Fitting an antibody to a charged site on a nucleotidyl transferase domain

A surface rich in lysine and arginine, with acidic residues and hydrophobic patches close by, poses a mixed chemical problem. A binder must replace the water around charges of both signs while fitting against nonpolar surface. Here that site belongs to a polymerase nucleotidyl transferase domain-containing protein from a Bacteroidota bacterium, and the binder is an antibody Fv.

Target sequence: MAKSEIVEVLKKYIFILRSEGITVDKAYLYGSYLTNTATEDSDIDVLIVTENENDHLTGKIWSLTKRVNSRIEPYLIE

Starting antibody: VH: QVQLVQSGAEVKKPGASVKVSCKASGYTFTYRFMHWVRQAPGQGLEWMGEIGSKSDKKNYNEKFNTRVTMTRDTSTSTVYMELSSLRSEDTAVYYCVLWDYDPDGDRFDYWGQGTTVTVSS VL: DIQLTQSPSFLSASVGDRVTITCSASTSGGFLEWYQQKPGKAPKLLIYTNSKLQSGVPSRFSGSGSGTEFTLTISSLQPEDFATYYCHQESYYSSTFGQGTKLEIK

Predicted starting complex, target first:
Amino acid sequence: MAKSEIVEVLKKYIFILRSEGITVDKAYLYGSYLTNTATEDSDIDVLIVTENENDHLTGKIWSLTKRVNSRIEPYLIE
Amino acid sequence: QVQLVQSGAEVKKPGASVKVSCKASGYTFTYRFMHWVRQAPGQGLEWMGEIGSKSDKKNYNEKFNTRVTMTRDTSTSTVYMELSSLRSEDTAVYYCVLWDYDPDGDRFDYWGQGTTVTVSS
Amino acid sequence: DIQLTQSPSFLSASVGDRVTITCSASTSGGFLEWYQQKPGKAPKLLIYTNSKLQSGVPSRFSGSGSGTEFTLTISSLQPEDFATYYCHQESYYSSTFGQGTKLEIK
């Protein structure tokens, strides 16, 4: 998957998160896509900066990856 | 238009295996999941598991984890569900399902026509 | 894993009635779907993401709730609404259906 294609996947994911009322202050792509070591099977590692981290929000964030791309692996921070 | 077309009905003896296919047409495989759901006669819906249409990710319902295997062939847009060590309680209609979302977040469900598997001695 | 408990399991009602079916989840943080199923047919999606109405579904159907408690409402029951209704919730690792609510004509 090309790097520009990954950016479009992330934009869709952030749009979906915000449409479900989830605060996304910032989002960062990291891991193999940051270091240019990604393959077609690589996970899409995303750091989501939000206001209120909790286990229920984590569950929502992960379940919403299935609406966009199953390789997205989101991690929440405040 | 998306269609999910499943293989035909199967009659099996206890202890055998069954492999059901589900071919998607009008849909290019993505990094989303295809699901398998079954329904025994007069009973409710039971989720069996999911397989990534393009990815290597799989999740199985714990109830079936030791007996179910899901595979895919992206070149033919086909997913498979194999259930081994069949029992009479596995008599059911087996559906393949796609729960799809467009870029705006609108949802579209696609269900296969169902495959009846009968397990009897 | 999530467990979904529907109430009631059976409901008898007349055309024109307002009908309410509830679904309780063992954990919060998921999104709920409501399905309608008629004998011999695959389930039909009515409501997704707790309260969003699927395209082509009559507006007499509505969904509400969040967290662990969810409700499907049919505001004025029609003859074609007699069916079995299932709630459904997907987590990252699994998916679960409620046990179903059979809606019968009185």

All structures and binding outcomes here are computed predictions, not assay measurements. Numbering is sequential along each chain and follows no antibody scheme. Each variant is made from the current lead, the best design so far.

Heavy-chain Tyr101 rests against target Arg67, while heavy-chain Asp100 has no lasting contact. How does heavy-chain Asp100→Ala/Tyr101→Gln compare with the starting design in affinity? It is predicted to fall far short, with no reliable bound structure. Losing the ring against arginine may matter, but the mutations cannot be judged separately.

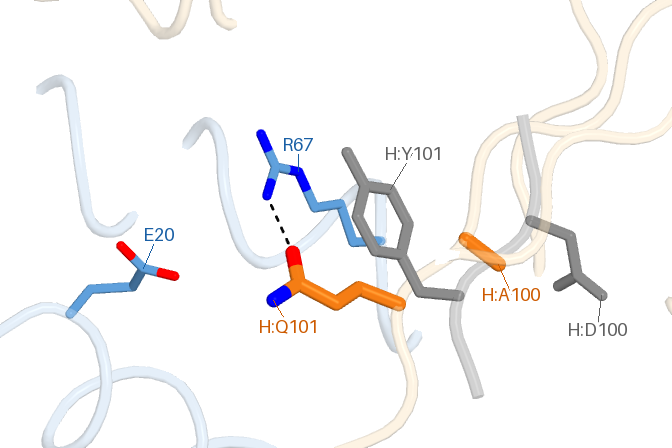
Heavy-chain Asp100→Ala/Tyr101→Gln near target Glu20 and Arg67, with old side chains gray, new ones orange and target residues blue. The close-ups each come from a single predicted structure, whose polar contacts are dashed; the discussion ignores those that don't recur across predictions.

Heavy-chain Tyr31 contacts target Met1 and Asn69 through Arg71, heavy-chain Phe33 covers target Lys66 and Ser70, and heavy-chain Lys54 pairs with target Glu40. Light-chain Phe31 lies on target Lys60 and Leu64. With heavy-chain Tyr31→Ala/Phe33→Leu/Lys54→Arg and light-chain Phe31→Leu, is binding tightened or loosened? Greatly loosened, by prediction, and no convincing complex emerges. Removing so much aromatic surface is a plausible cause.

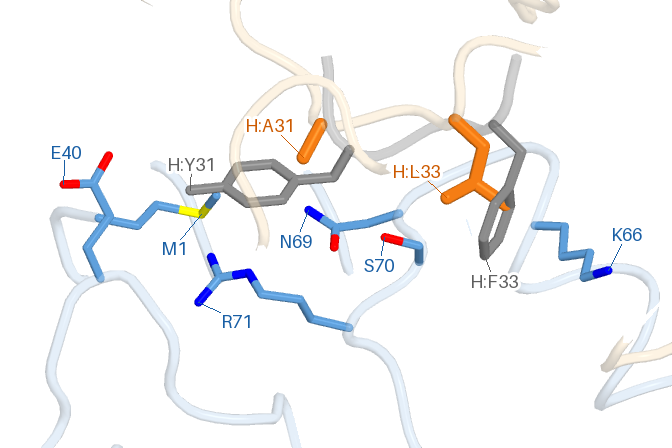
Heavy-chain Tyr31→Ala/Phe33→Leu near target Met1, Lys66, Asn69, Ser70 and Arg71.

Heavy-chain Glu50 forms a salt bridge with target Lys66, and light-chain Ser28 grazes target His56. Where does heavy-chain Glu50→Thr with light-chain Ser28→Gly rank? Far below the current lead in predicted binding, with its placement uncertain. Threonine is short and neutral, so the lysine probably loses a charge partner.

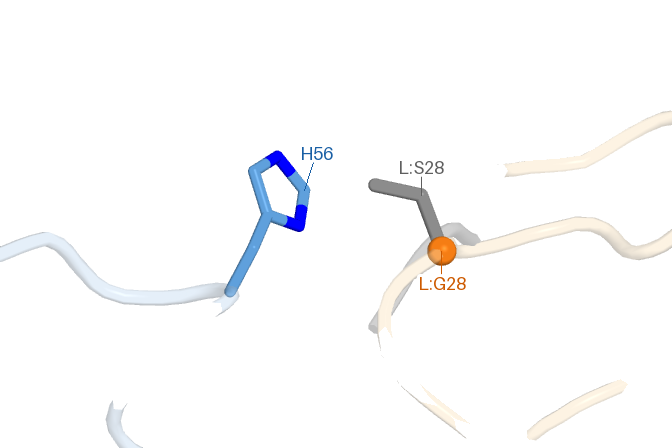
Light-chain Ser28→Gly beside target His56, overlaid on the earlier design's pose.

Heavy-chain Phe33 lies against target Lys66 and Ser70, whereas heavy-chain Asp100 has no regular partner. How does heavy-chain Phe33→Tyr/Asp100→Ala compare with the current lead? Its computed affinity falls far short. Without a dependable bound structure, the contacts offer no explanation.

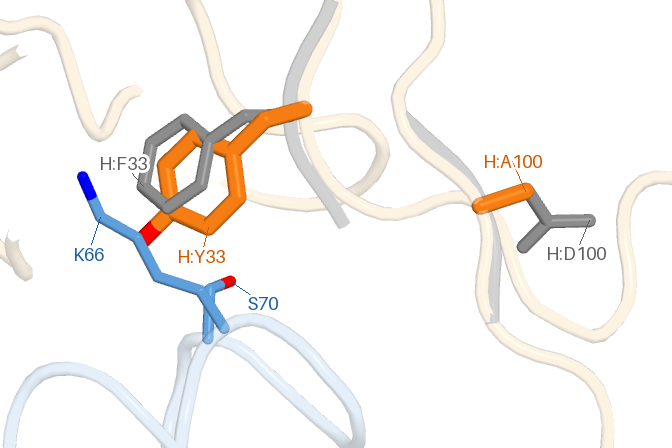
Heavy-chain Phe33→Tyr/Asp100→Ala near target Lys66 and Ser70, overlaid on the earlier design's pose.

Heavy-chain Ser55 hydrogen-bonds to target Ser70, heavy-chain Pro103 brushes target Lys12, Phe15 and Ile16, and heavy-chain Gly52 and Asp100 lack steady contacts. Does heavy-chain Gly52→Ala/Ser55→Asn/Asp100→Ala/Pro103→Glu tighten or loosen binding? It tightens predicted binding and becomes the current lead. Heavy-chain Glu103 forms a salt bridge with target Lys12, and heavy-chain Asn55 keeps the bond to target Ser70, which heavy-chain Ala52 now grazes. Heavy-chain Asp56 also no longer sits close to target Asp41. Better charge matching may explain the gain.

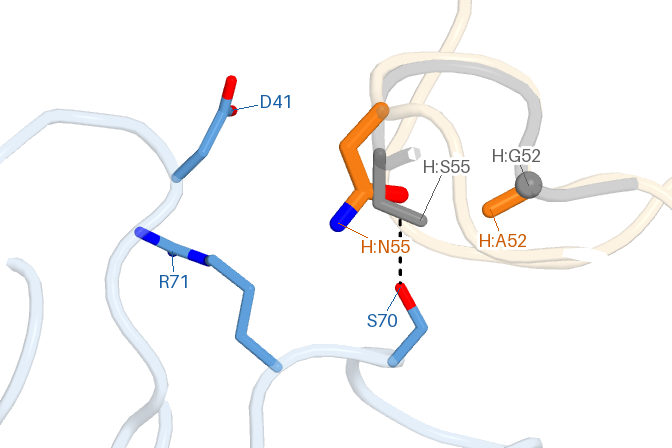
Heavy-chain Gly52→Ala/Ser55→Asn near target Asp41, Ser70 and Arg71.

Heavy-chain Arg32 hydrogen-bonds to the backbone of target Arg67, the residue that heavy-chain Tyr101 leans on. How should heavy-chain Arg32→Tyr/Tyr101→Gln be ranked? Below the current lead in modelled binding. Heavy-chain Tyr32 reaches target Lys12, Arg67 and Val68, and heavy-chain Gln101 meets target Lys12, Ile16, Glu20 and Arg67. However, heavy-chain Tyr31 and Asn55 lose contacts around target Glu40, Ser70 and Arg71, perhaps outweighing those additions.

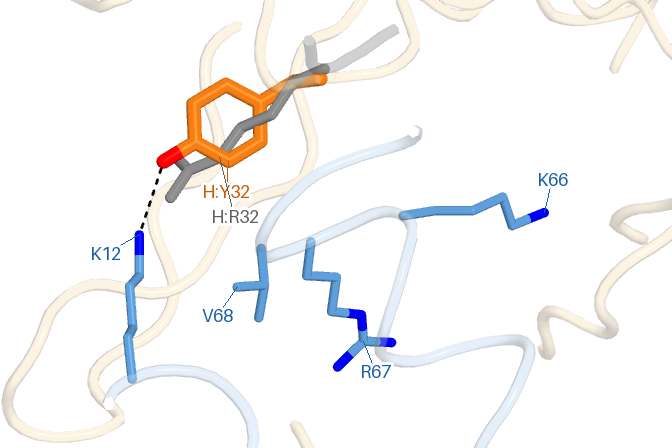
Heavy-chain Arg32→Tyr near target Lys12, Lys66, Arg67 and Val68.

Heavy-chain Tyr31 and Asn55 both hydrogen-bond with target Ser70, and the tyrosine also touches target Glu40, Asn69 and Arg71. How does heavy-chain Tyr31→Ile/Asn55→Ile compare with the current lead? It is predicted to bind far less well and cannot be placed reliably. Branched, nonpolar side chains probably suit this polar loop poorly.

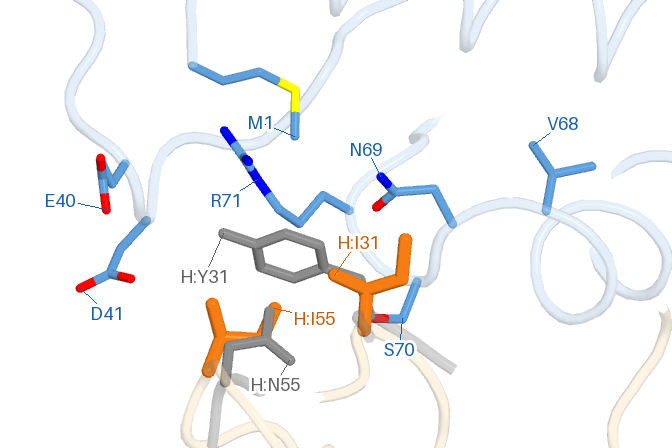
Heavy-chain Tyr31→Ile/Asn55→Ile near target Glu40, Asn69, Ser70 and Arg71.

Heavy-chain Lys57 pairs with target Asp43 and Glu73 and contacts target Ser70, while light-chain Tyr93 skims target Lys66. With heavy-chain Lys57→Gly and light-chain Tyr93→Phe, is binding tightened or loosened? Sharply loosened, the prediction suggests, with no settled binding position. Glycine presumably leaves the acidic patch without its positive partner and may make the antibody loop floppier.

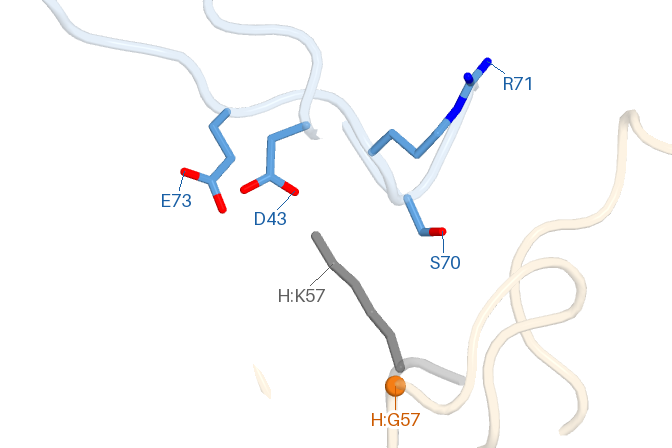
Heavy-chain Lys57→Gly near target Asp43, Ser70, Arg71 and Glu73, overlaid on the earlier design's pose.

Heavy-chain Tyr31 engages target Glu40 and Asn69 through Arg71, and the backbone of light-chain Ser91 bonds to target Lys66. Where does heavy-chain Tyr31→Lys with light-chain Ser91→Asn rank? Below the current lead in computed binding. Both positions retain backbone hydrogen bonding, but the tyrosine's packing disappears, as does the bond from heavy-chain Asn55 to target Ser70. The ring seems to supply something that backbone contact cannot.

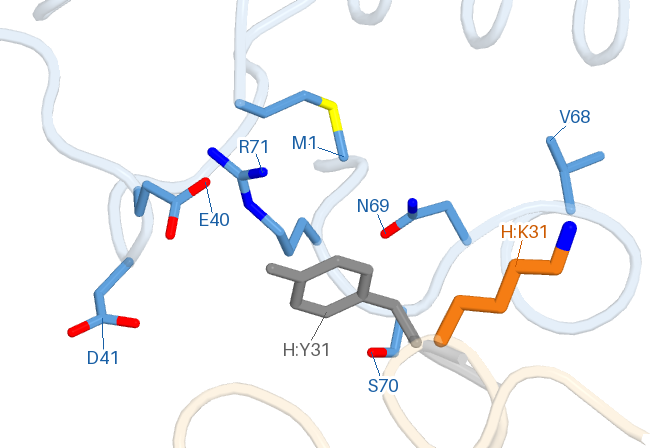
Heavy-chain Tyr31→Lys near target Glu40, Asn69, Ser70 and Arg71.

Heavy-chain Asn59 only just reaches target Lys66, and heavy-chain Asp104 has no stable contact. How does heavy-chain Asn59→Thr/Asp104→Gln compare with the current lead? Its predicted affinity falls short. The threonine makes no lasting contact, and the glutamine merely brushes target Phe15. The cost may be indirect, since heavy-chain Lys57 loses its salt bridge to target Glu73.

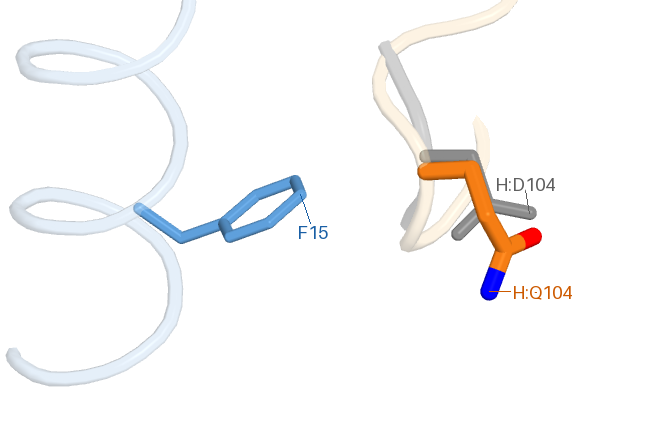
Heavy-chain Asp104→Gln beside target Phe15.

Light-chain Glu90 pairs with target Lys66, and light-chain Tyr92 contacts target Trp62 and Lys66. Does light-chain Glu90→Asp/Tyr92→Arg tighten or loosen binding? Modelled binding tightens, making this the current lead. Light-chain Asp90 keeps the salt bridge and nestles against the lysine, while light-chain Arg92 lies on target Trp62. Light-chain Gly29 gains a backbone bond with target Lys60, although heavy-chain Lys54 loses its bridge to target Glu40. The shorter acid may fit better, and arginine may enjoy a cation–π attraction to tryptophan.

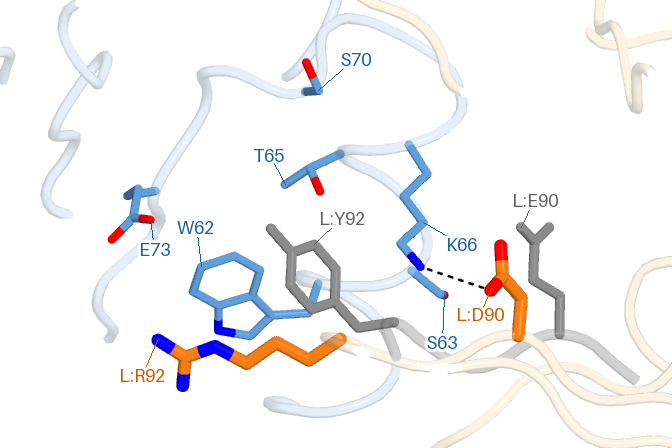
Light-chain Glu90→Asp/Tyr92→Arg near target Trp62, Ser63 and Lys66.

Heavy-chain Tyr31 engages target Glu40 and Asn69 through Arg71, heavy-chain Arg32 contacts target Arg67, heavy-chain Ala52 grazes target Ser70, and light-chain Asp90 pairs with target Lys66. How should heavy-chain Tyr31→Gln/Arg32→Met/Ala52→Gln with light-chain Asp90→Tyr be ranked? Below the current lead, by prediction. The antibody shifts, with the glutamines bonding to the target's Asn69–Ser70 stretch and the methionine resting on target Arg67. Light-chain Tyr90 meets target Ser63 and Arg67 but cannot supply the salt bridge, a likely cost.

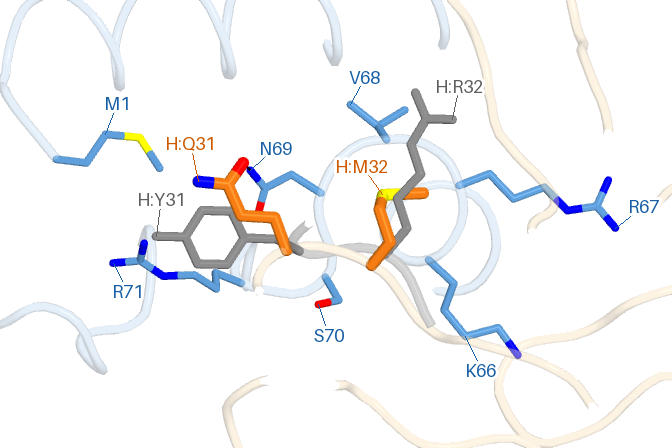
Heavy-chain Tyr31→Gln/Arg32→Met near target Arg67, Asn69 and Ser70.

Heavy-chain Arg32 contacts target Arg67 and sits near the like charge of target Lys12, while heavy-chain Phe33 covers target Lys66 and Ser70. How does heavy-chain Arg32→Tyr/Phe33→Tyr compare in affinity? It is predicted to outperform the current lead and replaces it. In a shifted pose, heavy-chain Tyr32 hydrogen-bonds to target Lys12 and lies against target Arg67 and Val68, and heavy-chain Tyr33 adds a backbone bond with target Lys66. Trading repulsion for a hydrogen bond plausibly helps. Each mutation also appears in an earlier losing variant, so the accompanying residues seem to matter.

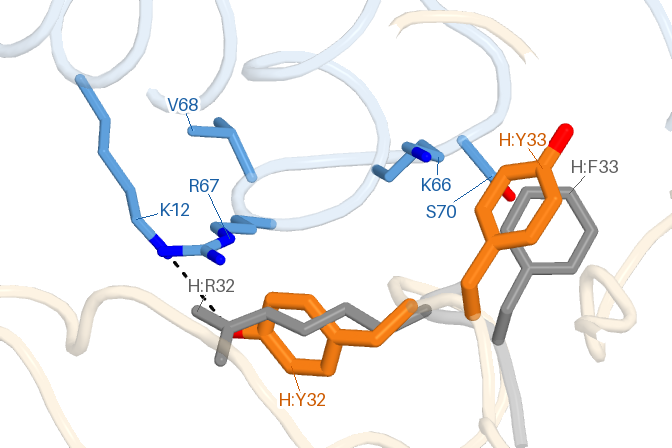
Heavy-chain Arg32→Tyr/Phe33→Tyr near target Lys12, Lys66, Arg67, Val68 and Ser70.

Heavy-chain Tyr32 touches target Lys12, Arg67 and Val68, heavy-chain Trp99 also meets that arginine, and heavy-chain Phe108 has no persistent contact. Light-chain Asp90 now bridges target Lys66 and Arg67. With heavy-chain Tyr32→Ser/Trp99→His/Phe108→Tyr and light-chain Asp90→Glu, is binding tightened or loosened? Loosened, as modelled. The histidine and glutamate preserve their predecessors' contacts, but heavy-chain Ser32 reaches only target Arg67, so its small size may be responsible.

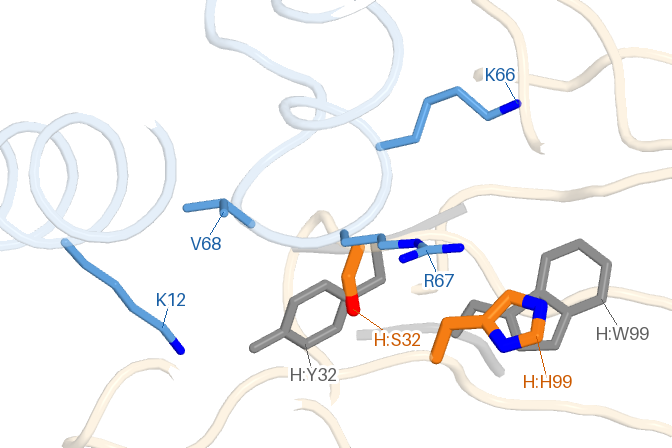
Heavy-chain Tyr32→Ser/Trp99→His near target Lys12, Lys66, Arg67 and Val68.

Heavy-chain Tyr101 now contacts target Lys12, Ile16, Glu20 and Arg67, while heavy-chain Phe29 has no steady target partner. Where does heavy-chain Phe29→Leu/Tyr101→Gln rank? Far below the current lead in predicted binding. The glutamine keeps only target Glu20 and Arg67, and heavy-chain Tyr32 loses its contacts. The leucine stays out of contact but may unsettle the loop carrying that tyrosine.

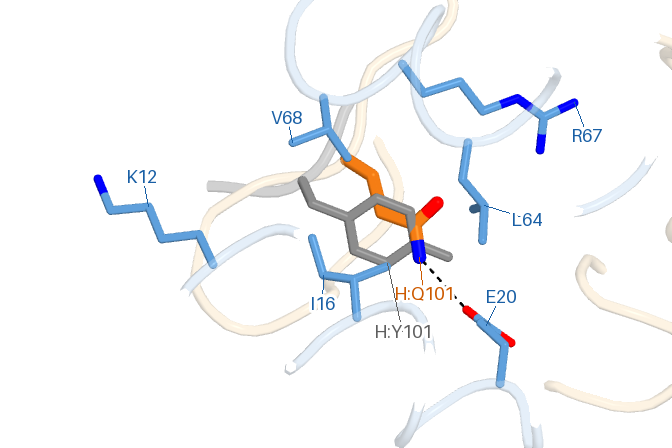
Heavy-chain Tyr101→Gln near target Lys12, Ile16, Glu20, Arg67 and Val68.

Heavy-chain Tyr32 spans target Lys12, Arg67 and Val68, and heavy-chain Gly105 skims target Phe15 and Ile16. Light-chain Gly29 bonds to target Lys60, and light-chain Lys52 to target Ser19 and Glu20. How does heavy-chain Tyr32→Val/Gly105→Tyr with light-chain Gly29→Tyr/Lys52→His compare with the current lead? Its expected affinity falls short. Heavy-chain Tyr105 covers target Lys12 and Phe15, and light-chain Tyr29 covers target Asp55 and His56. This packing apparently cannot repay the lost hydrogen bond to target Lys12 and salt bridge to target Glu20.

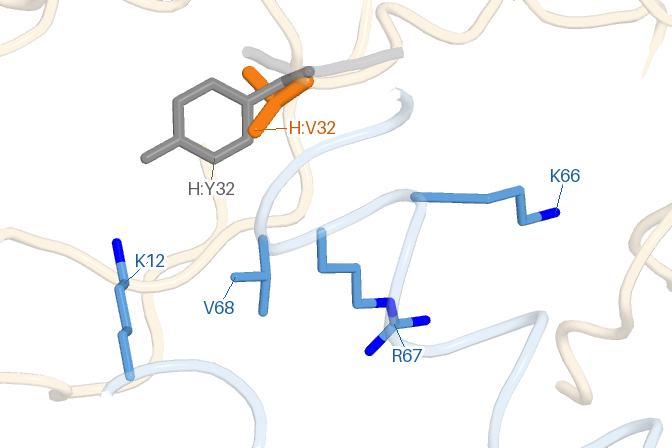
Heavy-chain Tyr32→Val near target Lys12, Lys66, Arg67 and Val68.

Heavy-chain Tyr101 lies against target Ile16 and Arg67 and bonds to target Lys12 and Glu20, while light-chain Asn50 makes no regular contact. Does heavy-chain Tyr101→Gln with light-chain Asn50→Asp tighten or loosen binding? It loosens computed binding. The aspartate finds no target partner, the glutamine gives up packing against target Arg67, and neither it nor heavy-chain Tyr32 bonds to target Lys12. Those losses may explain the decline.

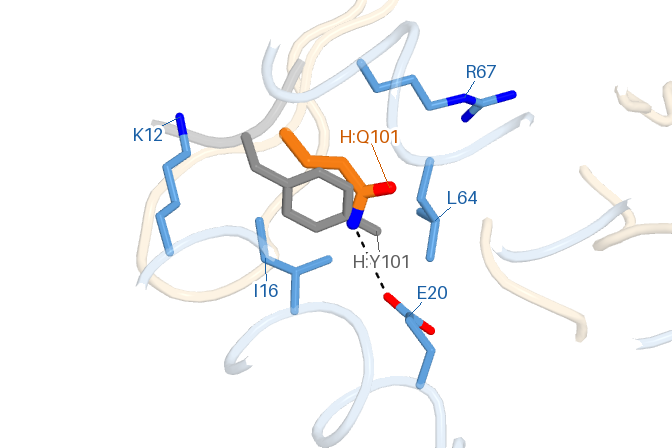
Heavy-chain Tyr101→Gln near target Lys12, Ile16, Glu20, Leu64 and Arg67.

Light-chain Tyr93 has no sustained contact, whereas heavy-chain Tyr101 links target Lys12, Ile16, Glu20 and Arg67. How should heavy-chain Tyr101→Gln with light-chain Tyr93→Arg be ranked? Below the current lead in predicted binding. The new arginine does not engage the target. Glutamine preserves the hydrogen bonds but not the packing against target Arg67, suggesting that the aromatic face matters.

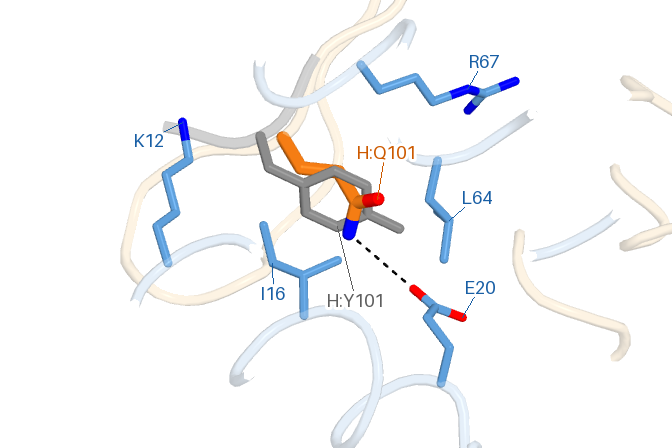
Heavy-chain Tyr101→Gln among target Lys12, Ile16, Glu20, Leu64 and Arg67.

The best design overall carries heavy-chain Arg32→Tyr/Phe33→Tyr/Gly52→Ala/Ser55→Asn/Asp100→Ala/Pro103→Glu and light-chain Glu90→Asp/Tyr92→Arg. It is predicted to bind far better than the start, with a confidently modelled interface.

Final antibody: VH: QVQLVQSGAEVKKPGASVKVSCKASGYTFTYYYMHWVRQAPGQGLEWMGEIASKNDKKNYNEKFNTRVTMTRDTSTSTVYMELSSLRSEDTAVYYCVLWAYDEDGDRFDYWGQGTTVTVSS VL: DIQLTQSPSFLSASVGDRVTITCSASTSGGFLEWYQQKPGKAPKLLIYTNSKLQSGVPSRFSGSGSGTEFTLTISSLQPEDFATYYCHQDSRYSSTFGQGTKLEIK

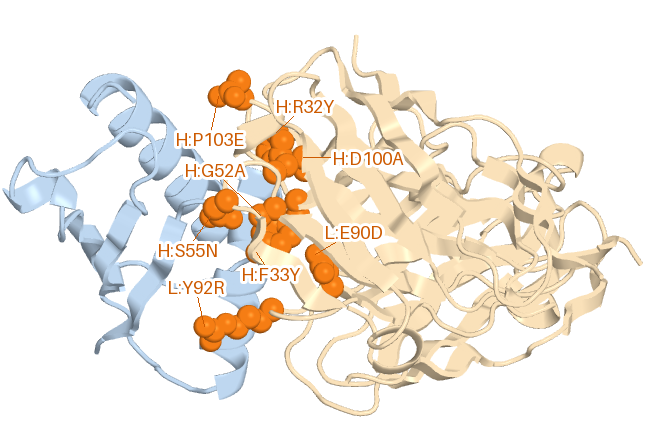
The final complex, with the target pale blue, the antibody pale orange and side chains that differ from the start as orange spheres.

What does this target want from a binder? The predictions favor aromatic side chains along the target's Lys66–Ser70 stretch, with tyrosines at heavy-chain positions 31, 32, 33 and 101. Tyrosine offers both a broad face for packing and a hydroxyl for polar neighbors. Light-chain Phe31 covers target Lys60 and Leu64, and light-chain Arg92 rests on target Trp62.

They also favor matched charges: acids at heavy-chain position 50 and light-chain positions 33 and 90 around target Lys66 and Arg67, lysines at heavy-chain positions 54 and 57 toward target Glu40, Asp41 and Glu73, and light-chain Lys52 toward target Glu20. The case for heavy-chain Glu103 is less certain, since its salt bridge is absent from the final model.

The predictions disfavor replacing the heavy-chain interface rings with nonaromatic side chains, removing those charge partners, or adding bulk at the expense of polar contacts. Because every variant combines mutations, each preference for a single position remains an inference.